# Reading an antibody interface with an HPr family protein

The target is an HPr family phosphocarrier protein from Alphaproteobacteria.

Target sequence: MVLKCDLEIINEKGLHARASAKFVEIVEQHDSEVEVSFDGLTVAGDSIMGLLTLAASMGSIISLEIFGDDAKELKLALETLVAEKFYEES

Starting antibody Fv, numbered sequentially along each chain: VH: QVQLQQPGAELVQPGTSVRLSCKASGYPFILYYMHWVKQRPGQGLEWIGEIFPILDKANYNEKFKTKATLTVDKSSSTAYMQLSSLTSEDSAVYYCTRRGIRGRALGYWGQGTLVTVSA VL: DIQMTQSPASLSASVGETVTITCRASGNIRNRLAWYQQKQGKSPQLLVYNAKNLADGVPSRFSGSESGTQYSLKINSLQPEDFGSYYCQHSSGGRWTFGSGTKLELK

A model of the two together, with the target as the first chain:
């Protein structure tokens, strides 16, 4: 199963080290793989260093492509994480 | 700090039901599967099932599909397992456990609830 | 369903010895295999995930390896705190299955 979605980064610090670590933590809970794209660059969703290289700041729209049997569950978890500002206060 | 709080013991009568609780703290409860594991005295570990709180969706080991019912209360960050039609075979320690930070593995464990089904 | 065969069921060893515990899967589990330690009267603790990766805080004397469908946990230079029970567990295909366990006892 392949799912696609776009997520807007809404936390003030954007996709910085702590946010990227939370993102990877959720991806690693699942059997599916994620590719994350921003500004012409595509990285693995299970790589903190990869996510950091995107330099996705507040207001950025990142594109996800999710592959695997539990892709629906993973998509929903990642959508929730980003919508909740990575559980950061701002 | 991730914590999973379980009551230490439950003494129950055969033929009744019991609902075991697992109070979670220190992480975003709805983003993580909660698992339940059975261990009879002196025996190994048996996987009962898992529940994903966002979807309120449980998956069960076929052996336990009619014995156990998994639910969550999102507002209190608490997972529940109800065991029905209790027999002496159900006397065991029951753990709640959450998937770890890395990989598909069970990284955080409650202290377990000892269920004793009296004769 | 994929079966996990864990051996040995019990093992006696002295402090300072090196021991190996094995689990064999009946099919491909894509290295979705974990190892747990359980000390008497305590909850299990994760040692290894994805066949080879040590969980945080686990001493480097523990190591996991794989060859085909056989998975091994090696404990170099046993310490007194290493005695207890060990379980493998696969999580491939939406099913979670524990091995039968290995009791590691002081000789």
């Amino acid at each position: 199963m392949v799912l696609k979605c776009d997520l807007e980064i809404i936390n003030e610090k954007g996709l910085h080290a702590r946010a990227s670590a939370k993102f990877v933590e959720i991806v690693e809970q699942h059997d599916s793989e994620v590719e994350v794209s921003f500004d012409g660059l595509t990285v693995a969703g299970d790589s903190i260093m990869g996510l950091l290289t995107l330099a996705a700041s507040m207001g950025s729209i990142i594109s996800l492509e999710i592959f695997g049997d539990d892709a629906k569950e993973l998509k929903l978890a990642l959508e929730t994480l980003v919508a909740e500002k990575f559980y950061e206060e701002s | 700090q991730v914590q999973l709080q379980q009551p230490g013991a439950e003494l129950v009568q055969p033929g009744t039901s019991v609902r075991l609780s697992c109070k979670a703290s220190g992480y975003p409860f709805i983003l993580y599967y909660m698992h339940w594991v059975k261990q009879r005295p002196g025996q190994g570990l048996e996987w009962i099932g898992e529940i994903f709180p966002i979807l309120d969706k449980a998956n069960y080991n076929e052996k336990f599909k009619t014995k156990a019912t998994l639910t969550v209360d999102k507002s209190s960050s608490t997972a529940y397992m109800q065991l029905s039609s209790l027999t002496s075979e159900d006397s065991a320690v029951y753990y709640c456990t959450r998937r770890g930070i890395r990989g598909r593995a069970l990284g955080y464990w409650g202290q377990g609830t000892l269920v004793t089904v009296s004769a | 369903d994929i079966q996990m065969t864990q051996s040995p069921a019990s093992l006696s060893a002295s402090v300072g010895e090196t021991v190996t515990i094995t689990c064999r899967a009946s099919g491909n589990i894509r290295n979705r295999l974990a190892w747990y330690q359980q000390k008497q009267g305590k909850s299990p603790q994760l040692l290894v995930y994805n066949a080879k990766n040590l969980a945080d805080g686990v001493p480097s004397r523990f190591s996991g390896s794989e060859s085909g469908t056989q998975y091994s946990l090696k404990i170099n230079s046993l310490q007194p705190e290493d005695f207890g029970s060990y379980y493998c567990q696969h999580s491939s295909g939406g099913r979670w299955t524990f091995g039968s366990g290995t009791k590691l006892e002081l000789k």

All structures and binding effects described here come from computation, not measurement.

## The VH loops from Tyr87 to Glu73

In round 1, with VH Pro28Lys, the binder is predicted to bind less tightly. Both side chains rest against target Tyr87, but nearby VH Leu31 loses touch with target Leu81. Proline's rigid ring may help hold CDR-H1 in shape.

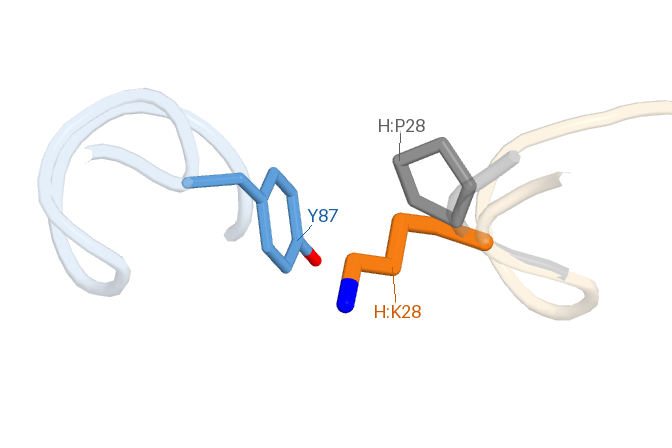
VH Pro28Lys beside target Tyr87, with the old side chain gray, the new one orange and target residues blue. Here and below, any dashes link polar atoms that lie close in one sampled model; the text goes by what most predictions agree on, which may be fewer bonds.

In round 2, the VH Phe52Leu/Lys57Asp variant performs far worse in prediction than the best design so far. These CDR-H2 residues both met target Glu73, Phe52 by packing and Lys57 through a salt bridge, and the variant has no reliable docked structure. Placing aspartate near glutamate could cause repulsion, though the two substitutions cannot be judged separately.

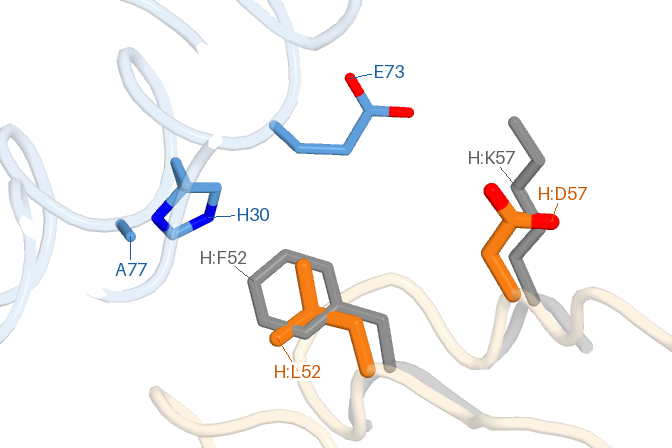
VH Phe52Leu/Lys57Asp with target His30, Glu73 and Ala77.

In round 3, with VH Arg99Lys/Arg104Asn introduced in CDR-H3, predicted affinity rises. Arg99 hydrogen-bonded to the backbone of target Gln29; Lys99 keeps that bond, adds one to the Glu28 backbone and packs against Gln29. Arg104 lay against target His30 and Asp31 and formed a salt bridge with Asp70, whereas Asn104 only grazes Asp31.

VH Tyr33 now hydrogen-bonds to Asp70, perhaps using room the arginine vacated, while VH Ile54 loses target Ala77. Neither substitution can take sole credit, and both are carried forward.

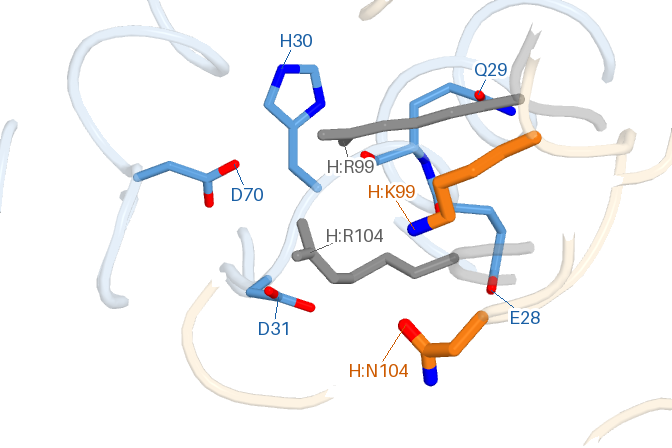
VH Arg99Lys/Arg104Asn with target Glu28, Gln29, His30, Asp31 and Asp70.

In round 4, VH Leu55Met leaves predicted binding about where it is. Leucine touched target Glu73 and Leu76; methionine keeps only Glu73, while VH Phe52 picks up target His30. These shifts may offset each other, and Leu55 stays.

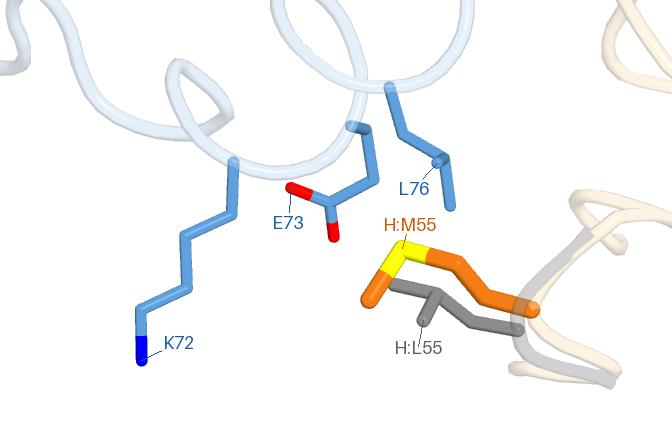
VH Leu55Met with target Lys72, Glu73 and Leu76.

## Around the helices bearing Glu25 and Glu73

Round 5 tests VH Ile101Pro, and predicted binding goes up. Both residues pack against target Glu25, so the contacts do not explain the gain. Proline restricts the backbone and may hold CDR-H3 in a shape suited to binding. It is kept.

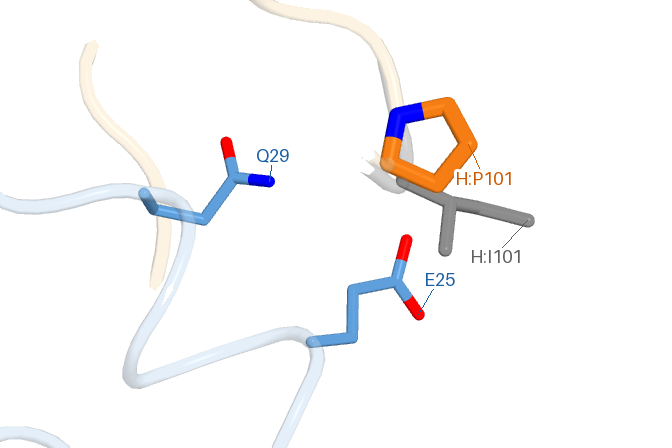
VH Ile101Pro with target Glu25 and Gln29.

In round 6, with VH Arg98Met, the binder is predicted to bind far less tightly. Arginine, at the base of CDR-H3, formed a salt bridge with target Glu25. Neutral methionine makes no lasting target contact, suggesting that positive charge matters beside this acidic residue.

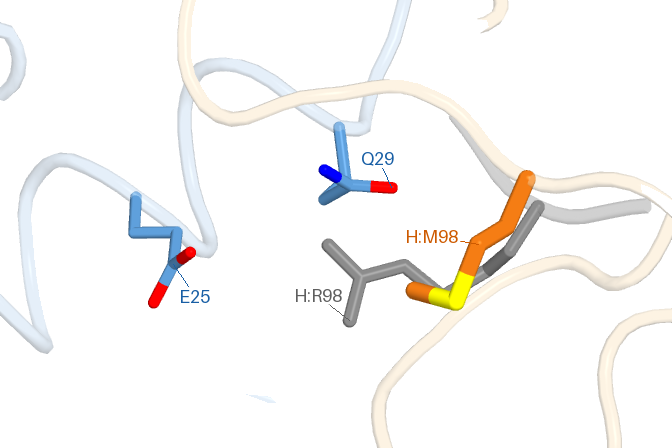
VH Arg98Met with target Glu25 and Gln29.

In round 7, the VH Phe52Lys variant outperforms the best design so far in prediction. Lysine packs against target Glu73 as phenylalanine did, and its charge may suit that acidic neighbor, although this model shows no salt bridge between them. VH Ile54 gains contacts with target Glu73 and Ala77, while VH Leu31 loses target Leu81 and VH Lys99 loses its bond to the Gln29 backbone. Lys52 is carried forward.

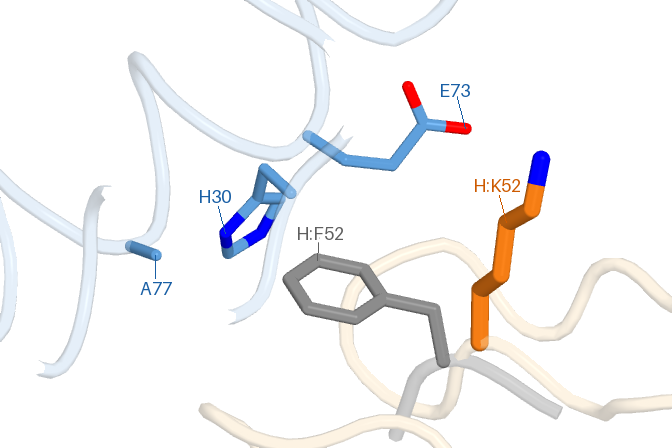
VH Phe52Lys with target His30, Glu73 and Ala77.

## CDR-H1 and CDR-H3 on either side of Ile26

In round 8, with VH Leu31Tyr introduced, predicted affinity falls sharply. Leucine sits among target Ile26, Ala77, Thr80 and Tyr87. Tyrosine keeps these partners and also reaches Leu81, hydrogen-bonding to its backbone, but VH Tyr32 loses target Ile26. The larger ring may crowd the site and disturb its neighbor.

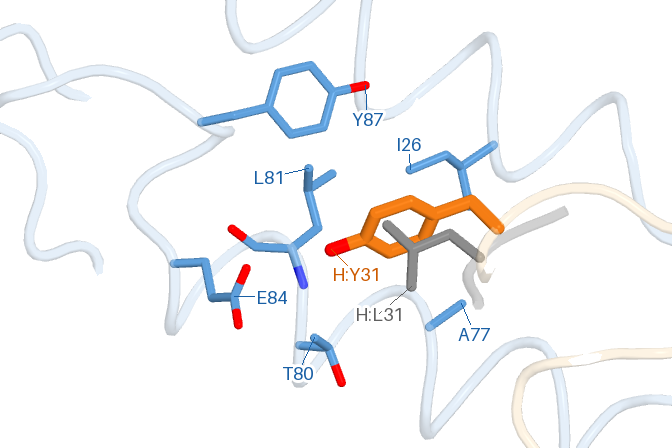
VH Leu31Tyr with target Ile26, Ala77, Thr80, Leu81, Glu84 and Tyr87.

In round 9, the predicted effect of VH Lys99Arg/VL Ser91Ala is to weaken binding. Arginine retains lysine's contacts with target Glu28 and Gln29, adding hydrogen bonds to the Gln29 and His30 backbones and a salt bridge with Asp31. VH Lys52, Pro101 and Arg102 also gain interactions. VL position 91, in CDR-L3, has no persistent target contact as either residue. The richer contacts do not explain the loss, and either substitution could be responsible.

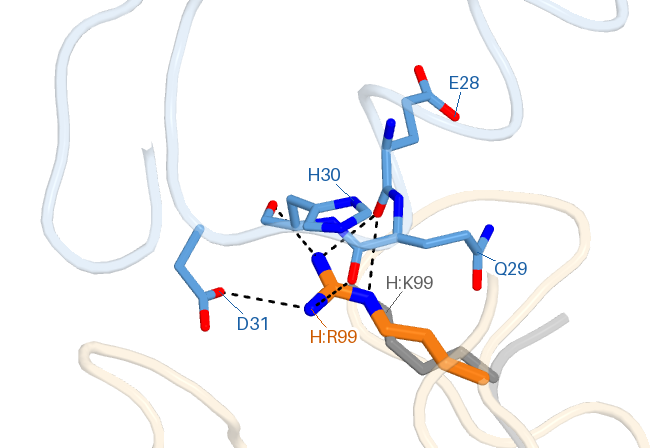
VH Lys99Arg with target Glu28, Gln29, His30 and Asp31.

Round 10 tests VH Pro101Ile, and predicted binding drops steeply. The restored isoleucine touches target Glu25 just as proline does. This reversal of round 5 supports the inference that proline contributes through loop shape.

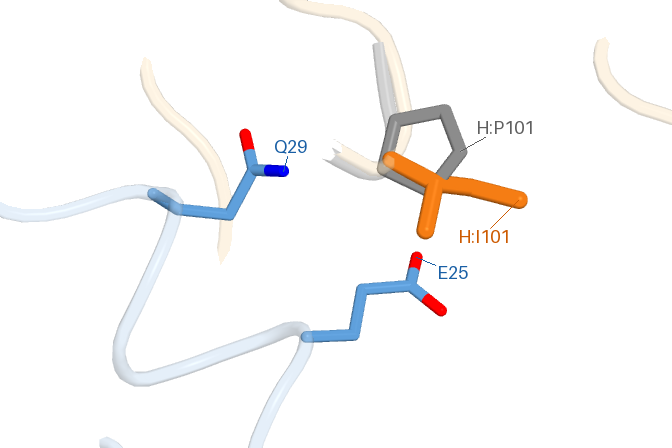
VH Pro101Ile with target Glu25 and Gln29.

In round 11, with VH Tyr32Trp, the binder is expected to bind far less tightly. Tyrosine hydrogen-bonds to target Glu25 and packs against Glu25, Ile26 and Gln29. Tryptophan is bulkier and lacks the hydroxyl, either of which might spoil that fit, but the variant cannot be placed on the target with confidence.

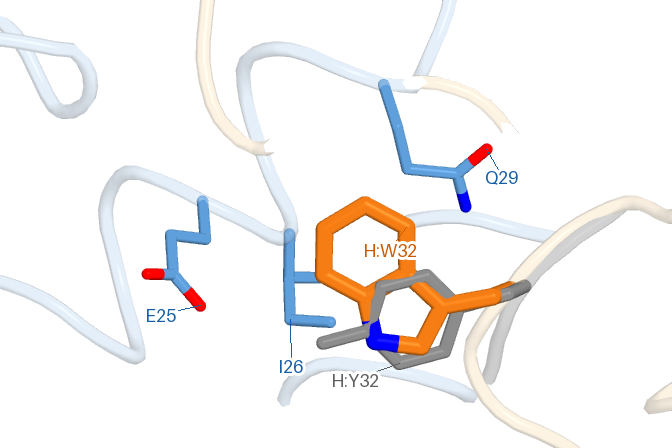
VH Tyr32Trp with target Glu25, Ile26 and Gln29.

In round 12, the VH Arg98Gln variant fares far worse in prediction than the best design so far. By now Arg98 only brushes target Glu25 and Gln29, and glutamine holds no stable contact. VH Tyr32 loses its packing on Glu25, and VH Tyr33 switches its hydrogen bond from target Asp70 to His30, among other shifts. Since methionine also does poorly, arginine may supply longer-range attraction or support the surrounding loops.

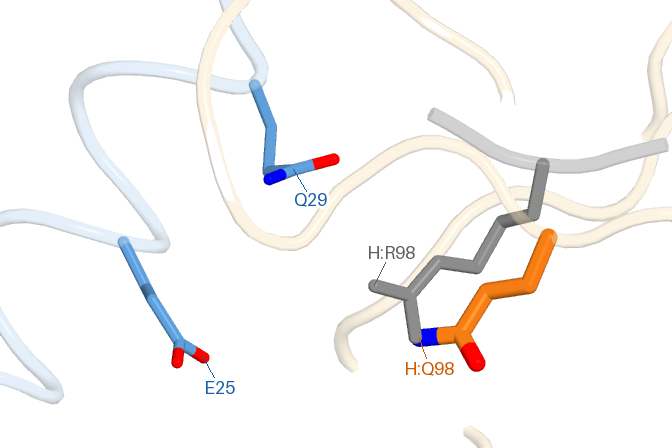
VH Arg98Gln with target Glu25 and Gln29.

In round 13, with VH Leu31Ile introduced, computed affinity falls a long way. Isoleucine keeps target Ile26, Thr80 and Tyr87 but loses Ala77, and a new salt bridge between VH Lys52 and target Glu73 does not make up the difference. Together with round 8, this suggests that the site selects for leucine's shape as well as its hydrophobicity.

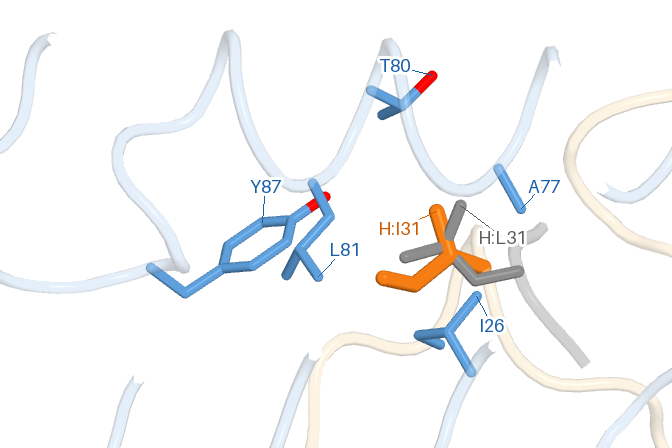
VH Leu31Ile with target Ile26, Ala77, Thr80, Leu81 and Tyr87.

In round 14, VH Pro101Tyr is predicted to weaken binding greatly. The contact with target Glu25 again survives. Tyrosine, like isoleucine, lacks proline's backbone constraint, which may be what both are missing.

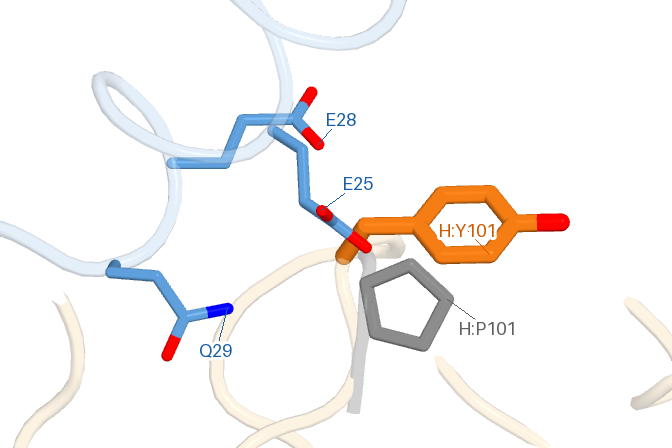
VH Pro101Tyr with target Glu25, Glu28 and Gln29.

## CDR-H1 and its neighbors from Tyr87 to Asp70

Round 15 tests VH Pro28Phe, and predicted binding goes down. Phenylalanine packs against target Tyr87 as proline does, so the contacts offer no explanation. With lysine also unfavorable here, proline's effect on the loop is a plausible reason.

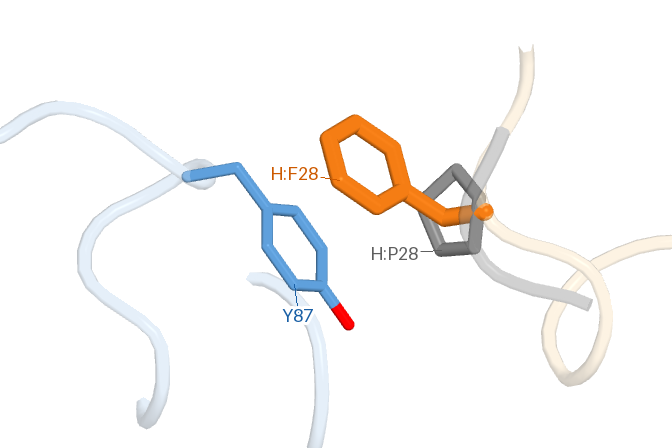
VH Pro28Phe beside target Tyr87.

In round 16, with VH Tyr32His, the binder is predicted to bind much less tightly. Histidine still packs against target Glu25, Ile26 and Gln29, but hydrogen-bonds to Gln29 instead of Glu25. New contacts from VH Leu31 to target Leu81 and VH Lys52 to target Glu73 do not compensate. Histidine and tryptophan both lack tyrosine's hydroxyl, suggesting that its bond to Glu25 matters.

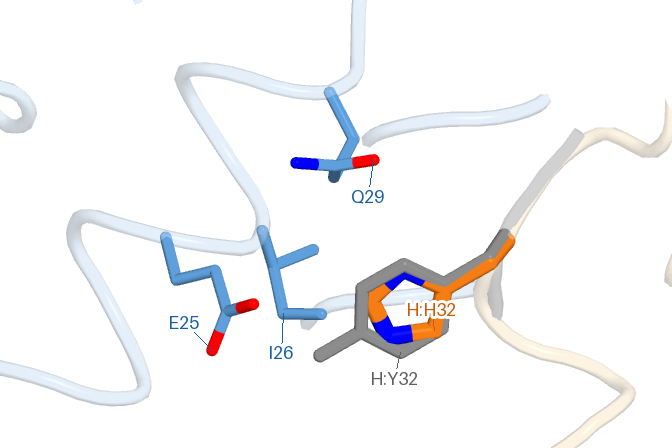
VH Tyr32His with target Glu25, Ile26 and Gln29.

In round 17, the VH Tyr33Trp/Lys57Tyr variant performs far worse in prediction than the best design so far. Tyr33 packed against target His30 and hydrogen-bonded to Asp70, while Lys57 formed a salt bridge with Glu73. The variant yields no trustworthy binding arrangement. Losing either polar interaction, or adding bulk, could account for this.

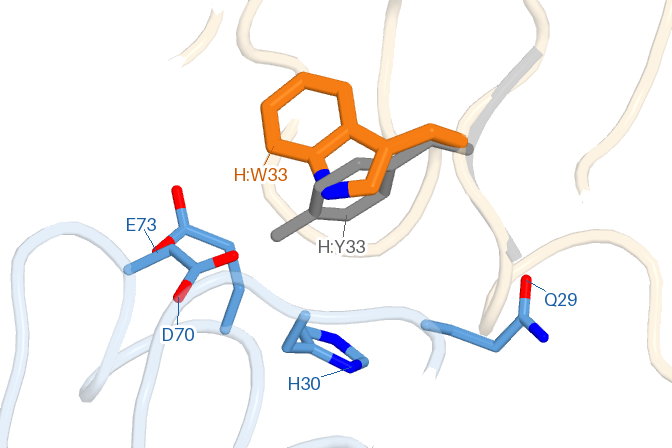
VH Tyr33Trp, laid onto the earlier design's pose, with target Gln29, His30, Asp70 and Glu73.

## The interface as a whole

The best design overall is the one from round 7, carrying VH Phe52Lys/Arg99Lys/Ile101Pro/Arg104Asn. It is predicted to bind far better than the starting antibody, with a confidently modelled interface.

Its sequence: VH: QVQLQQPGAELVQPGTSVRLSCKASGYPFILYYMHWVKQRPGQGLEWIGEIKPILDKANYNEKFKTKATLTVDKSSSTAYMQLSSLTSEDSAVYYCTRKGPRGNALGYWGQGTLVTVSA VL: DIQMTQSPASLSASVGETVTITCRASGNIRNRLAWYQQKQGKSPQLLVYNAKNLADGVPSRFSGSESGTQYSLKINSLQPEDFGSYYCQHSSGGRWTFGSGTKLELK

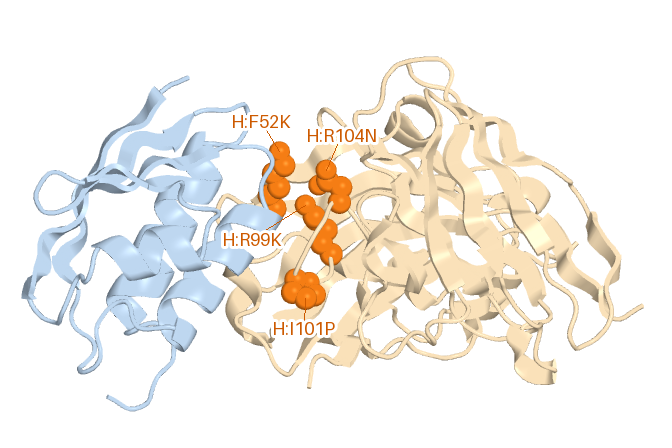
The whole final complex, with the target pale blue, the binder pale orange and side chains that differ from the start as orange spheres.

The predictions favor an interface carried by VH, with a closely fitted CDR-H1. That means proline at 28 against target Tyr87, leucine at 31 among Ile26, Ala77, Thr80 and Tyr87, and tyrosine at 32 to bond with Glu25. VH Tyr33 reaches target His30 and Asp70, though it is never varied alone.

Near target Glu73, the predictions favor positive charge: lysine at VH 52, and probably at 57, which is changed only in pairs. Hydrophobic VH Ile54 and Leu55 cover target Leu76, with methionine tolerated at 55. In CDR-H3, they favor arginine at 98 and proline at 101 near target Glu25, plus Lys99 and Asn104 as a pair, with Gly100 bonding to target Gln29 through its backbone.

They argue against neutralizing VH 98, replacing either proline, reshaping the side chains at 31 and 32, or trusting a substitution simply because it adds contacts.